The target is a putative terminase small subunit from Lysobacter, possibly just one domain of it.

Target sequence: MSSGFYSPEELSAHWRVPAKTLERWRTEGIGPRFCKIAGHVRYRHDDVEQFETASMRSSTTTPAQVSA

Starting nanobody, numbered sequentially along the chain: EVQLVESGGGTVQPGGSLRLSCEVSGTDFSLFRAGWDRQAPGKQRELVATIVGESLTDYADSVKGRFAISRDKDKNTVYLEMNNLKPEDTAVYYCDVLYRPPGSTTLELSWGQGTQVTVSS

Here is the predicted structure of the unmutated complex.
Amino acid sequence: MSSGFYSPEELSAHWRVPAKTLERWRTEGIGPRFCKIAGHVRYRHDDVEQFETASMRSSTTTPAQVSA
Amino acid sequence: EVQLVESGGGTVQPGGSLRLSCEVSGTDFSLFRAGWDRQAPGKQRELVATIVGESLTDYADSVKGRFAISRDKDKNTVYLEMNNLKPEDTAVYYCDVLYRPPGSTTLELSWGQGTQVTVSS
């Protein structure tokens, strides 16, 4: 596990999303924020978690209830 | 924990269509990502389609333009519409989800038991 960063390969494994899909998202300006460190793409853990949280905020479903 | 139940598989002729469903049940969870994998006999499991959040989709090249993944957040159901089916699409199809359990900051993975899709003349 990287210290505070994911590589594209690590994030791909974490999310089960192909690395080529992550590359396309970077080019299209979607997905989590990223940076380059020594010429290599890196994703900060905080930015990944922020994206995860934002993606899940509209996912909660409240079941319908019938009152007696 | 969550439980996944796949349905909608079956046998169709080439060129046919099927819609797979994956019901996700559990208490107070949040879905980040859902997906469908498939495994044909003697082959490795391969990723077919993903959906992140409500609408951020991606597909394997072999199914792009023929398959569509979607979700119905009212029923916590994930779908895979499969059109123009080919014999090479024959496989057991597995639903999977990455989700955040209540009170957790981590994503957890759950898989379904699989549903058979057979495309034969």

All structures and binding outcomes here are computed predictions, and none has been measured.

## Candidate 1: CDR1 and CDR2

After editing serine 30 to glycine, leucine 31 to isoleucine, phenylalanine 32 to tyrosine and leucine 56 to isoleucine, the binder is predicted to lose affinity relative to its parent, the starting design.

Tyr32 keeps phenylalanine's neighbors on the target: Trp15, Phe51, Glu52, Ser55 and Met56. Its hydroxyl may be awkward in this partly greasy pocket. Meanwhile, Gly30 only grazes the target's Met56, and position 31 loses a backbone hydrogen bond to the target's Ser59. Ile56 adds contact with the target's Ile30, but the edits are dropped.

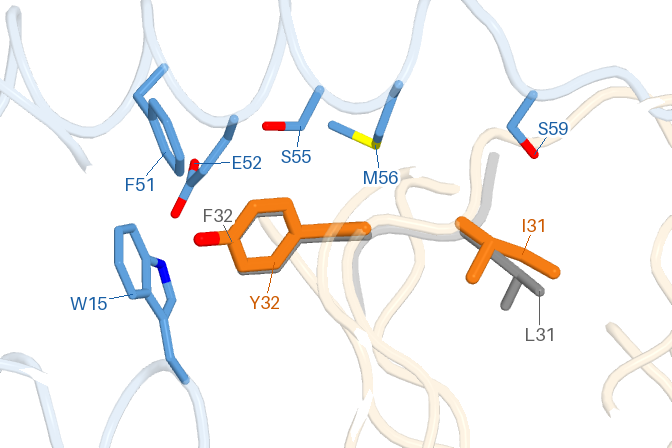
Phenylalanine 32 to tyrosine and leucine 31 to isoleucine near the target's Trp15, Phe51, Met56 and Ser59, with old side chains gray, new ones orange and target residues blue. These views use one predicted model apiece and draw its polar contacts as dashes; a bond that most other predictions lack is treated as absent in the text.

## Candidate 2: positions 53 and 98

With glycine 53 to aspartate and leucine 98 to isoleucine, the binder is expected to bind less avidly.

Asp53 gains a hydrogen bond to the target's Ser58, and Ile98 reaches the target's Arg16 as well as Trp15. The binder's Leu107 trades the target's Met56 for His14. These contacts don't explain the loss, though glycine may allow a loop shape that aspartate strains. The parent stays.

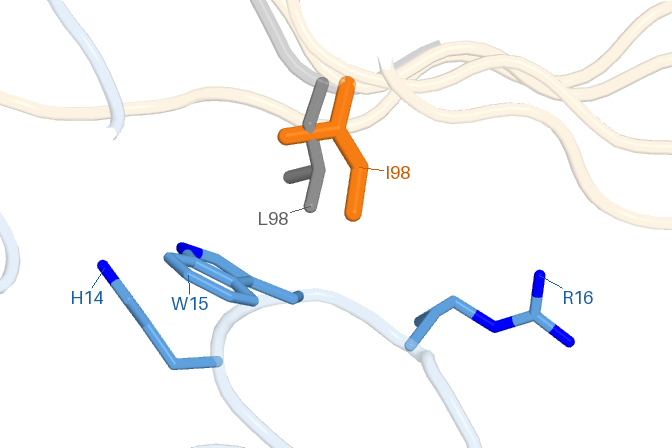
Leucine 98 to isoleucine beside the target's His14, Trp15 and Arg16.

## Candidate 3: across the loops

Leucine 31 to methionine, threonine 50 to arginine, valine 52 to isoleucine and aspartate 96 to phenylalanine, versus the parent: a large predicted advantage to the parent.

The variant has no reliable binding pose. In the parent, Asp96 forms a salt bridge with the target's Arg16, and Val52 rests on the target's Trp25 and Phe51. Removing that acid while placing a positive charge near Arg16 is a plausible cause.

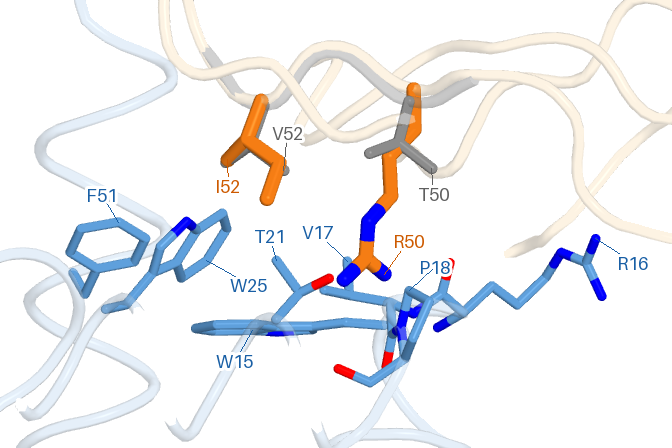
Valine 52 to isoleucine and threonine 50 to arginine, overlaid on the parent's pose near the target's Arg16, Trp25 and Phe51.

## Candidate 4: positions 31, 107 and 109

After leucine 31 to isoleucine, leucine 107 to lysine and leucine 109 to tryptophan, predicted affinity falls, and the parent stays.

Lys107 forms a salt bridge with the target's Glu52 and a hydrogen bond to its His14, but gives up leucine's packing on its Met56. Trp109 touches the target's Trp15 as well as Arg16, while position 31 again loses its backbone bond. Charged groups pay to shed water, so the new bridge may not repay the lost packing.

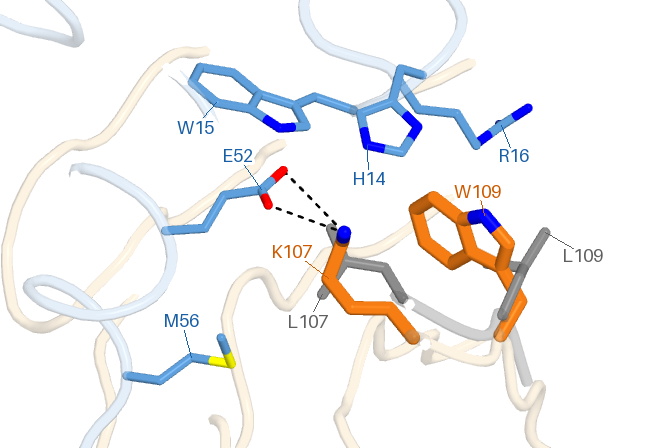
Leucine 107 to lysine and leucine 109 to tryptophan beside the target's His14, Trp15, Arg16 and Glu52.

## Candidate 5: positions 31 and 58

With leucine 31 to isoleucine and aspartate 58 to threonine, the binder is expected to bind more avidly. This becomes the parent.

In CDR2, Thr58 gives up aspartate's salt bridge to the target's Arg24, keeps the hydrogen bond to its Thr21, and adds packing on its Pro18. A hydroxyl paired with a methyl group seems to suit this half-polar spot. Ile31 still loses the backbone bond, so that loss is evidently tolerable.

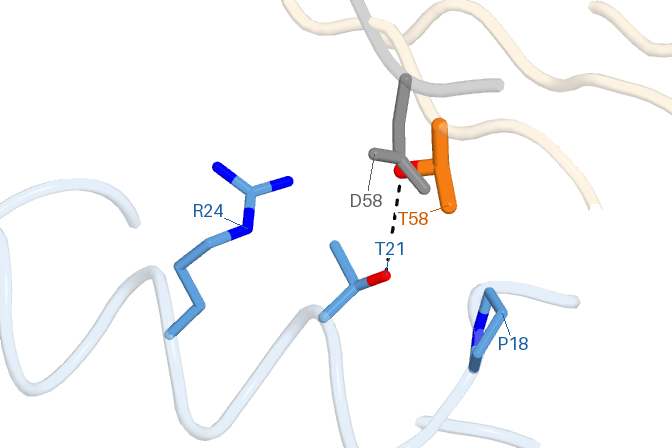
Aspartate 58 to threonine beside the target's Pro18, Thr21 and Arg24.

## Candidate 6: smaller side chains

Serine 30 to alanine, phenylalanine 32 to valine, leucine 56 to alanine and leucine 109 to alanine, versus the parent: the prediction heavily favors the parent.

No dependable pose emerges. The edits trim the ring from the Phe32 pocket and shorten side chains that lay against the target's Trp25, Ile30 and Arg16. Too little nonpolar surface probably remains to hold the complex.

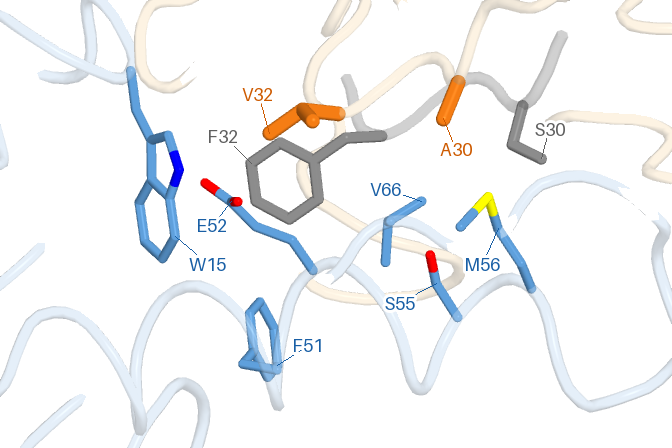
Phenylalanine 32 to valine and serine 30 to alanine near the target's Trp15, Phe51 and Met56.

## Candidate 7: positions 28, 56 and 98

After aspartate 28 to glycine, leucine 56 to methionine and leucine 98 to isoleucine, the binder shows a predicted gain in affinity. All three carry forward.

The binder's flexible Met56 keeps contact with the target's Trp25 and Ile30 and extends to Phe51, plausibly fitting that hydrophobic patch better. Next door, the binder's Thr57 gains a backbone hydrogen bond to the target's Arg24. Ile98 again adds the target's Arg16, while position 28 loses only a glancing contact. The credit can't be divided.

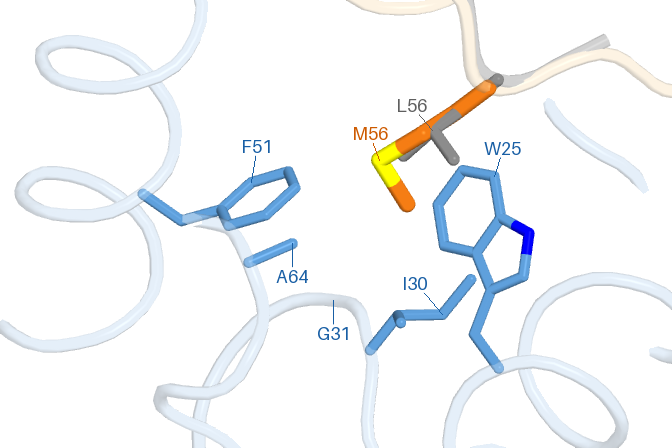
Leucine 56 to methionine beside the target's Trp25, Ile30 and Phe51.

## Candidate 8: positions 54, 98 and 100

With glutamate 54 to isoleucine, isoleucine 98 back to leucine and arginine 100 to tyrosine, the binder is expected to bind far less avidly. The parent stays.

Leu98 loses touch with the target's Arg16. Tyr100 keeps the packing on the target's Met56 and hydrogen-bonds to its Glu52, but carries no positive charge to complement that acid. Position 54 remains marginal. These modest shifts don't explain so large a drop.

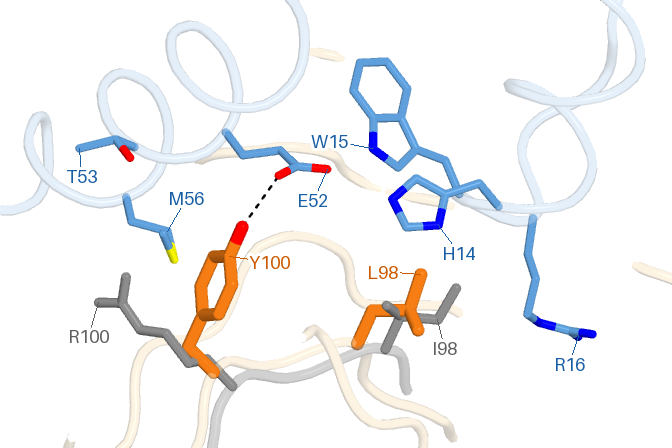
Isoleucine 98 to leucine and arginine 100 to tyrosine near the target's Trp15, Arg16, Glu52 and Met56.

## Candidate 9: CDR1 and CDR3

Serine 30 to asparagine, phenylalanine 32 to histidine, arginine 100 to lysine and leucine 109 to isoleucine, versus the parent: the parent is far ahead in predicted binding.

The variant finds no convincing pose. Three of the replaced residues touched the target's Met56, and Leu109 lay against its Arg16. Histidine keeps a ring at position 32, but a smaller, more polar one that may fill the pocket poorly.

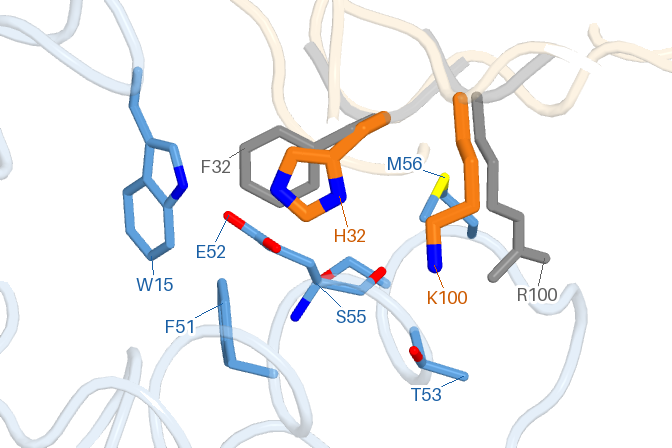
Phenylalanine 32 to histidine and arginine 100 to lysine, overlaid on the parent's pose near the target's Trp15, Glu52 and Met56.

## Candidate 10: positions 31 to 33 and 53

After isoleucine 31 to aspartate, phenylalanine 32 to valine, arginine 33 to tryptophan and glycine 53 to threonine, predicted affinity drops sharply. The parent stays.

The pose is again uncertain. The parent's Arg33 hydrogen-bonds to the backbone of the target's Trp15 and Arg16, despite sitting near Arg16's like charge. Tryptophan is unlikely to reproduce those bonds, and the neighboring Phe32 ring is gone too.

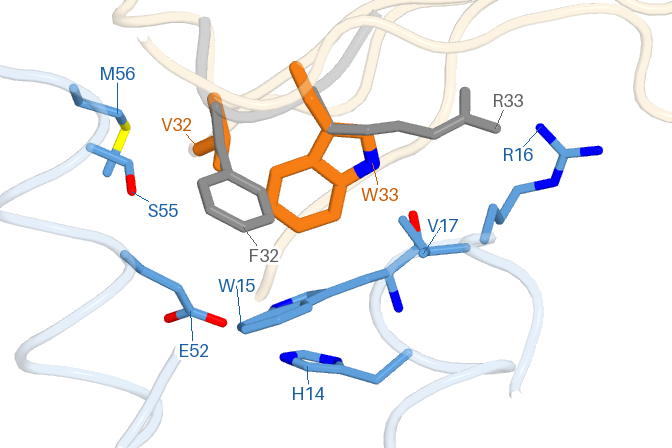
Arginine 33 to tryptophan and phenylalanine 32 to valine, overlaid on the parent's pose near the target's Trp15, Arg16 and Met56.

## Candidate 11: added charges

With threonine 58 back to aspartate, proline 102 to arginine and leucine 109 to aspartate, weaker binding is expected, so the parent stays.

Asp58 regains the target's Arg24 but loses its Pro18. Asp109 forms a salt bridge with the target's Arg16, while the binder's framework residue Asp37 loses its own. The new acid seems merely to displace an existing partner. Arg102 makes no lasting contact.

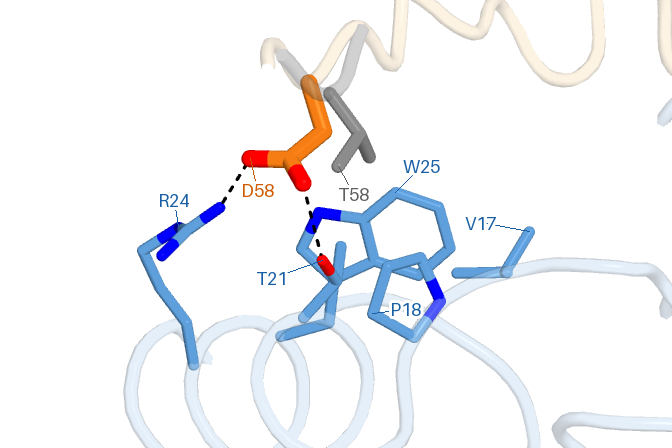
Threonine 58 to aspartate beside the target's Pro18, Thr21 and Arg24.

## Candidate 12: positions 56, 58 and 109

Methionine 56 to phenylalanine, threonine 58 to asparagine and leucine 109 to glutamate, versus the parent: predicted advantage to the parent.

Phe56 no longer reaches the target's Phe51, and the binder's Thr57 loses its backbone bond to the target's Arg24. Asn58, like aspartate, bonds to the target's Thr21 but misses Pro18. Glu109 swaps packing on the target's Arg16 for a salt bridge, which apparently doesn't offset these losses.

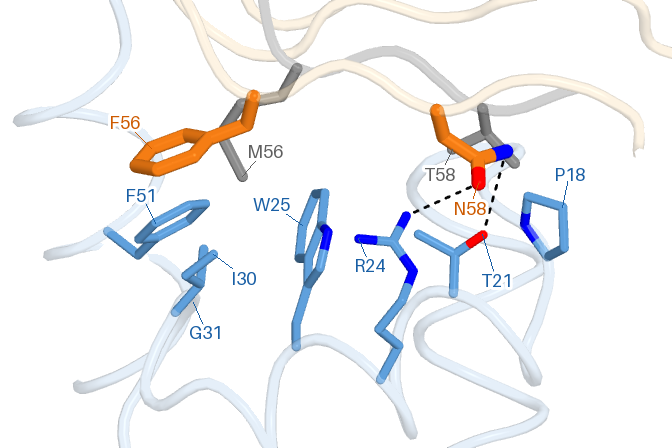
Threonine 58 to asparagine and methionine 56 to phenylalanine near the target's Pro18, Thr21, Trp25 and Phe51.

## Candidate 13: CDR2 and CDR3

After serine 55 to threonine, proline 101 to tyrosine, proline 102 to arginine and serine 104 to threonine, predicted affinity rises. This is the new parent.

None of these residues holds a steady contact with the target, before or after. The binder's Leu107 does gain packing on the target's His14. Replacing the prolines may let CDR3 settle differently, but the contacts offer little explanation.

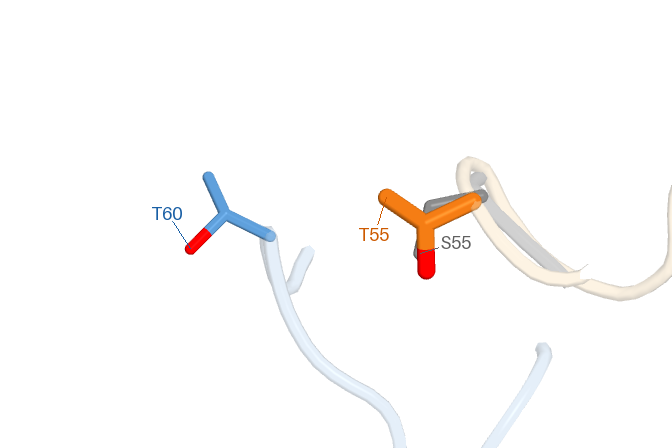
Serine 55 to threonine, shown with the target's Thr60.

## Candidate 14: positions 100 and 109

With arginine 100 to leucine and leucine 109 to tyrosine, the binder is expected to bind less avidly. The parent stays.

Leu100 still lies against the target's Met56 but cannot make arginine's hydrogen bond to Thr53. Tyr109 leaves the target's Arg16 to pack against and hydrogen-bond with His14. The original contacts appear to be worth more together.

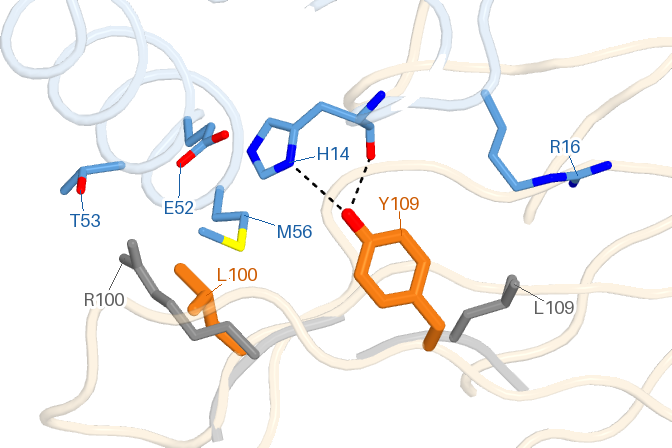
Arginine 100 to leucine and leucine 109 to tyrosine near the target's His14, Arg16, Thr53 and Met56.

## Candidate 15: position 33 and CDR2

Arginine 33 to glutamate, valine 52 to serine, glycine 53 to methionine and threonine 55 to asparagine, versus the parent: a wide predicted lead for the parent.

No reliable pose is found. Glutamate might look a natural partner for the target's Arg16, but it cannot donate arginine's hydrogen bonds to the backbone. Ser52 also puts a polar group where valine met the target's Trp25 and Phe51. Either could contribute.

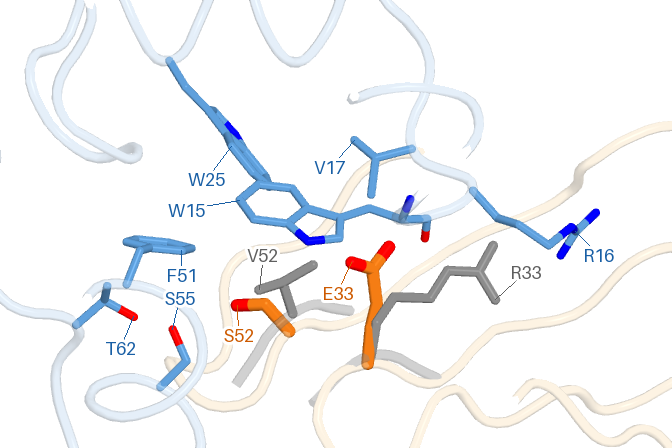
Arginine 33 to glutamate and valine 52 to serine, overlaid on the parent's pose near the target's Trp15, Arg16, Trp25 and Phe51.

## Candidate 16: positions 30, 33, 100 and 109

After serine 30 to glycine, arginine 33 to leucine, arginine 100 to lysine and leucine 109 to tyrosine, the binder shows a large predicted loss in affinity. The parent stays.

The pose shifts. Leu33 makes no backbone bonds, the binder's Asp37 and Asp96 both lose their salt bridges to the target's Arg16, and its Thr58 leaves the target's Pro18. Lys100 pairs with the target's Glu52 and Tyr109 bonds to its His14 backbone, without compensating. Arg33 may help hold the whole interface in register.

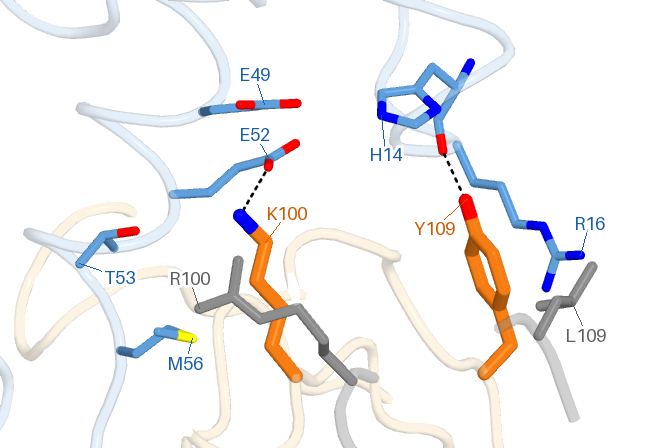
Arginine 100 to lysine and leucine 109 to tyrosine near the target's His14, Arg16, Glu52 and Met56.

## Candidate 17: the same four positions

With serine 30 to tyrosine, arginine 33 to tryptophan, arginine 100 to asparagine and leucine 109 to lysine, much weaker binding is expected. The parent stays.

The variant has no trustworthy pose. Both arginines, which bonded to the target's backbone and its Thr53, are gone, and Lys109 brings a positive charge toward the target's Arg16, where it may be repelled.

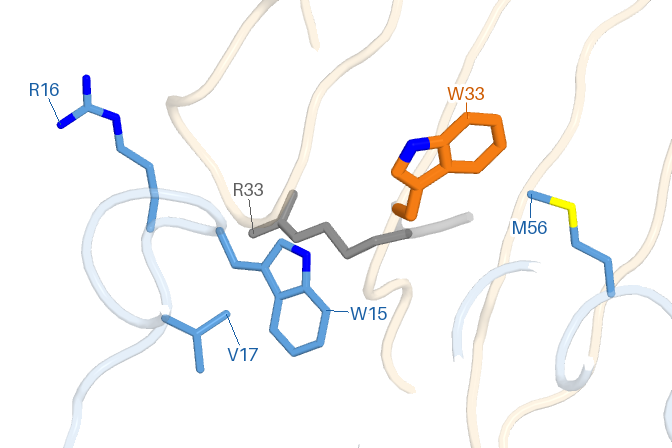
Arginine 33 to tryptophan, overlaid on the parent's pose near the target's Trp15, Arg16 and Val17.

## Candidate 18: CDR1

Isoleucine 31 to asparagine, phenylalanine 32 to methionine and arginine 33 to methionine, versus the parent: the prediction strongly favors the parent.

Changes to this loop alone leave the pose unresolved. Methionine offers neither the flat ring that sat by the target's Trp15 and Phe51 nor arginine's hydrogen-bond donors, which probably explains the loss.

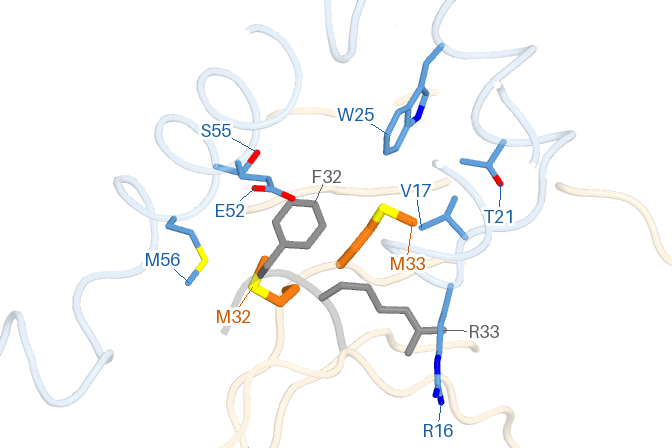
Phenylalanine 32 and arginine 33 each to methionine, overlaid on the parent's pose near the target's Arg16, Glu52 and Met56.

## Candidate 19: positions 32, 55 and 100

After phenylalanine 32 to tryptophan, threonine 55 to asparagine and arginine 100 to leucine, predicted affinity falls steeply. The parent stays.

No clear pose survives. Leu100 was compatible with a pose in candidate 14, and position 55 had no steady contact, so suspicion falls on Trp32, which may be too bulky for the pocket.

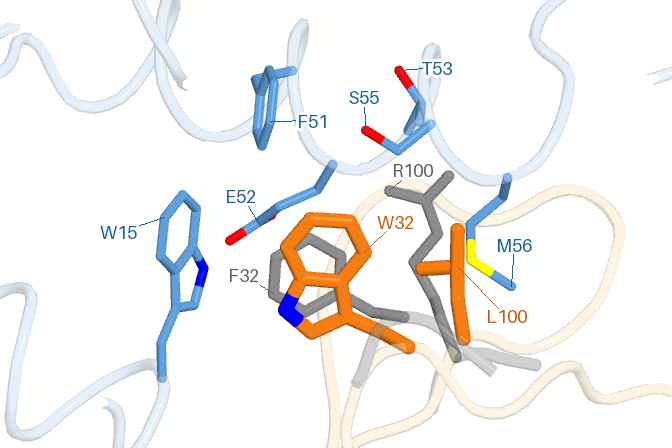
Phenylalanine 32 to tryptophan and arginine 100 to leucine, overlaid on the parent's pose near the target's Trp15, Phe51, Thr53 and Met56.

## The resulting design

Candidate 13 is the best overall, carrying the edits of candidates 5 and 7 along with its own. It has a confidently modeled interface and is predicted to bind far better than the start.

Final sequence: EVQLVESGGGTVQPGGSLRLSCEVSGTGFSIFRAGWDRQAPGKQRELVATIVGETMTTYADSVKGRFAISRDKDKNTVYLEMNNLKPEDTAVYYCDVIYRYRGTTTLELSWGQGTQVTVSS

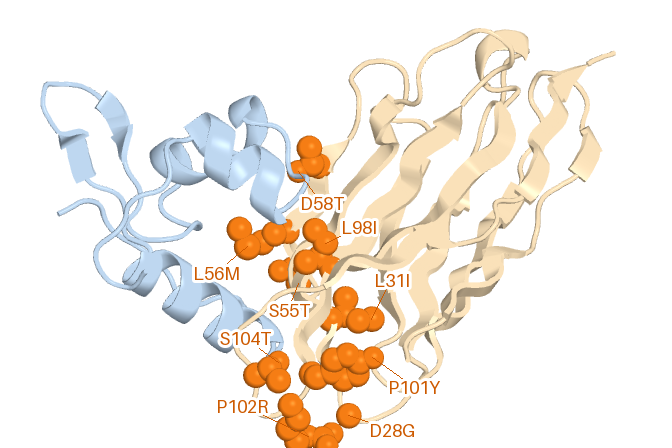
The final complex, with the target pale blue, the binder pale orange and side chains that differ from the start as orange spheres.

## What this target wants

The predictions favor a binder with Phe32 in the pocket around the target's Trp15, Phe51 and Met56, and Arg33 bonding to the target's backbone. Every candidate that changes either fares worse, though always alongside other edits.

Around the target's Arg16, they favor the binder's Asp37 and Asp96 as charge partners, with Ile98 and Leu109 supplying packing. The hydrophobic patch at the target's Trp25 suits the binder's Val52 and Met56, and the target's Pro18 and Thr21 suit Thr58. In CDR3, the preference is for Arg100 against the target's Thr53 and Met56, and Leu107 against its His14 and Glu52.

The predictions argue against resizing the ring at binder position 32, replacing Gly53, adding charges near the target's Arg16, and trading nonpolar packing for new salt bridges.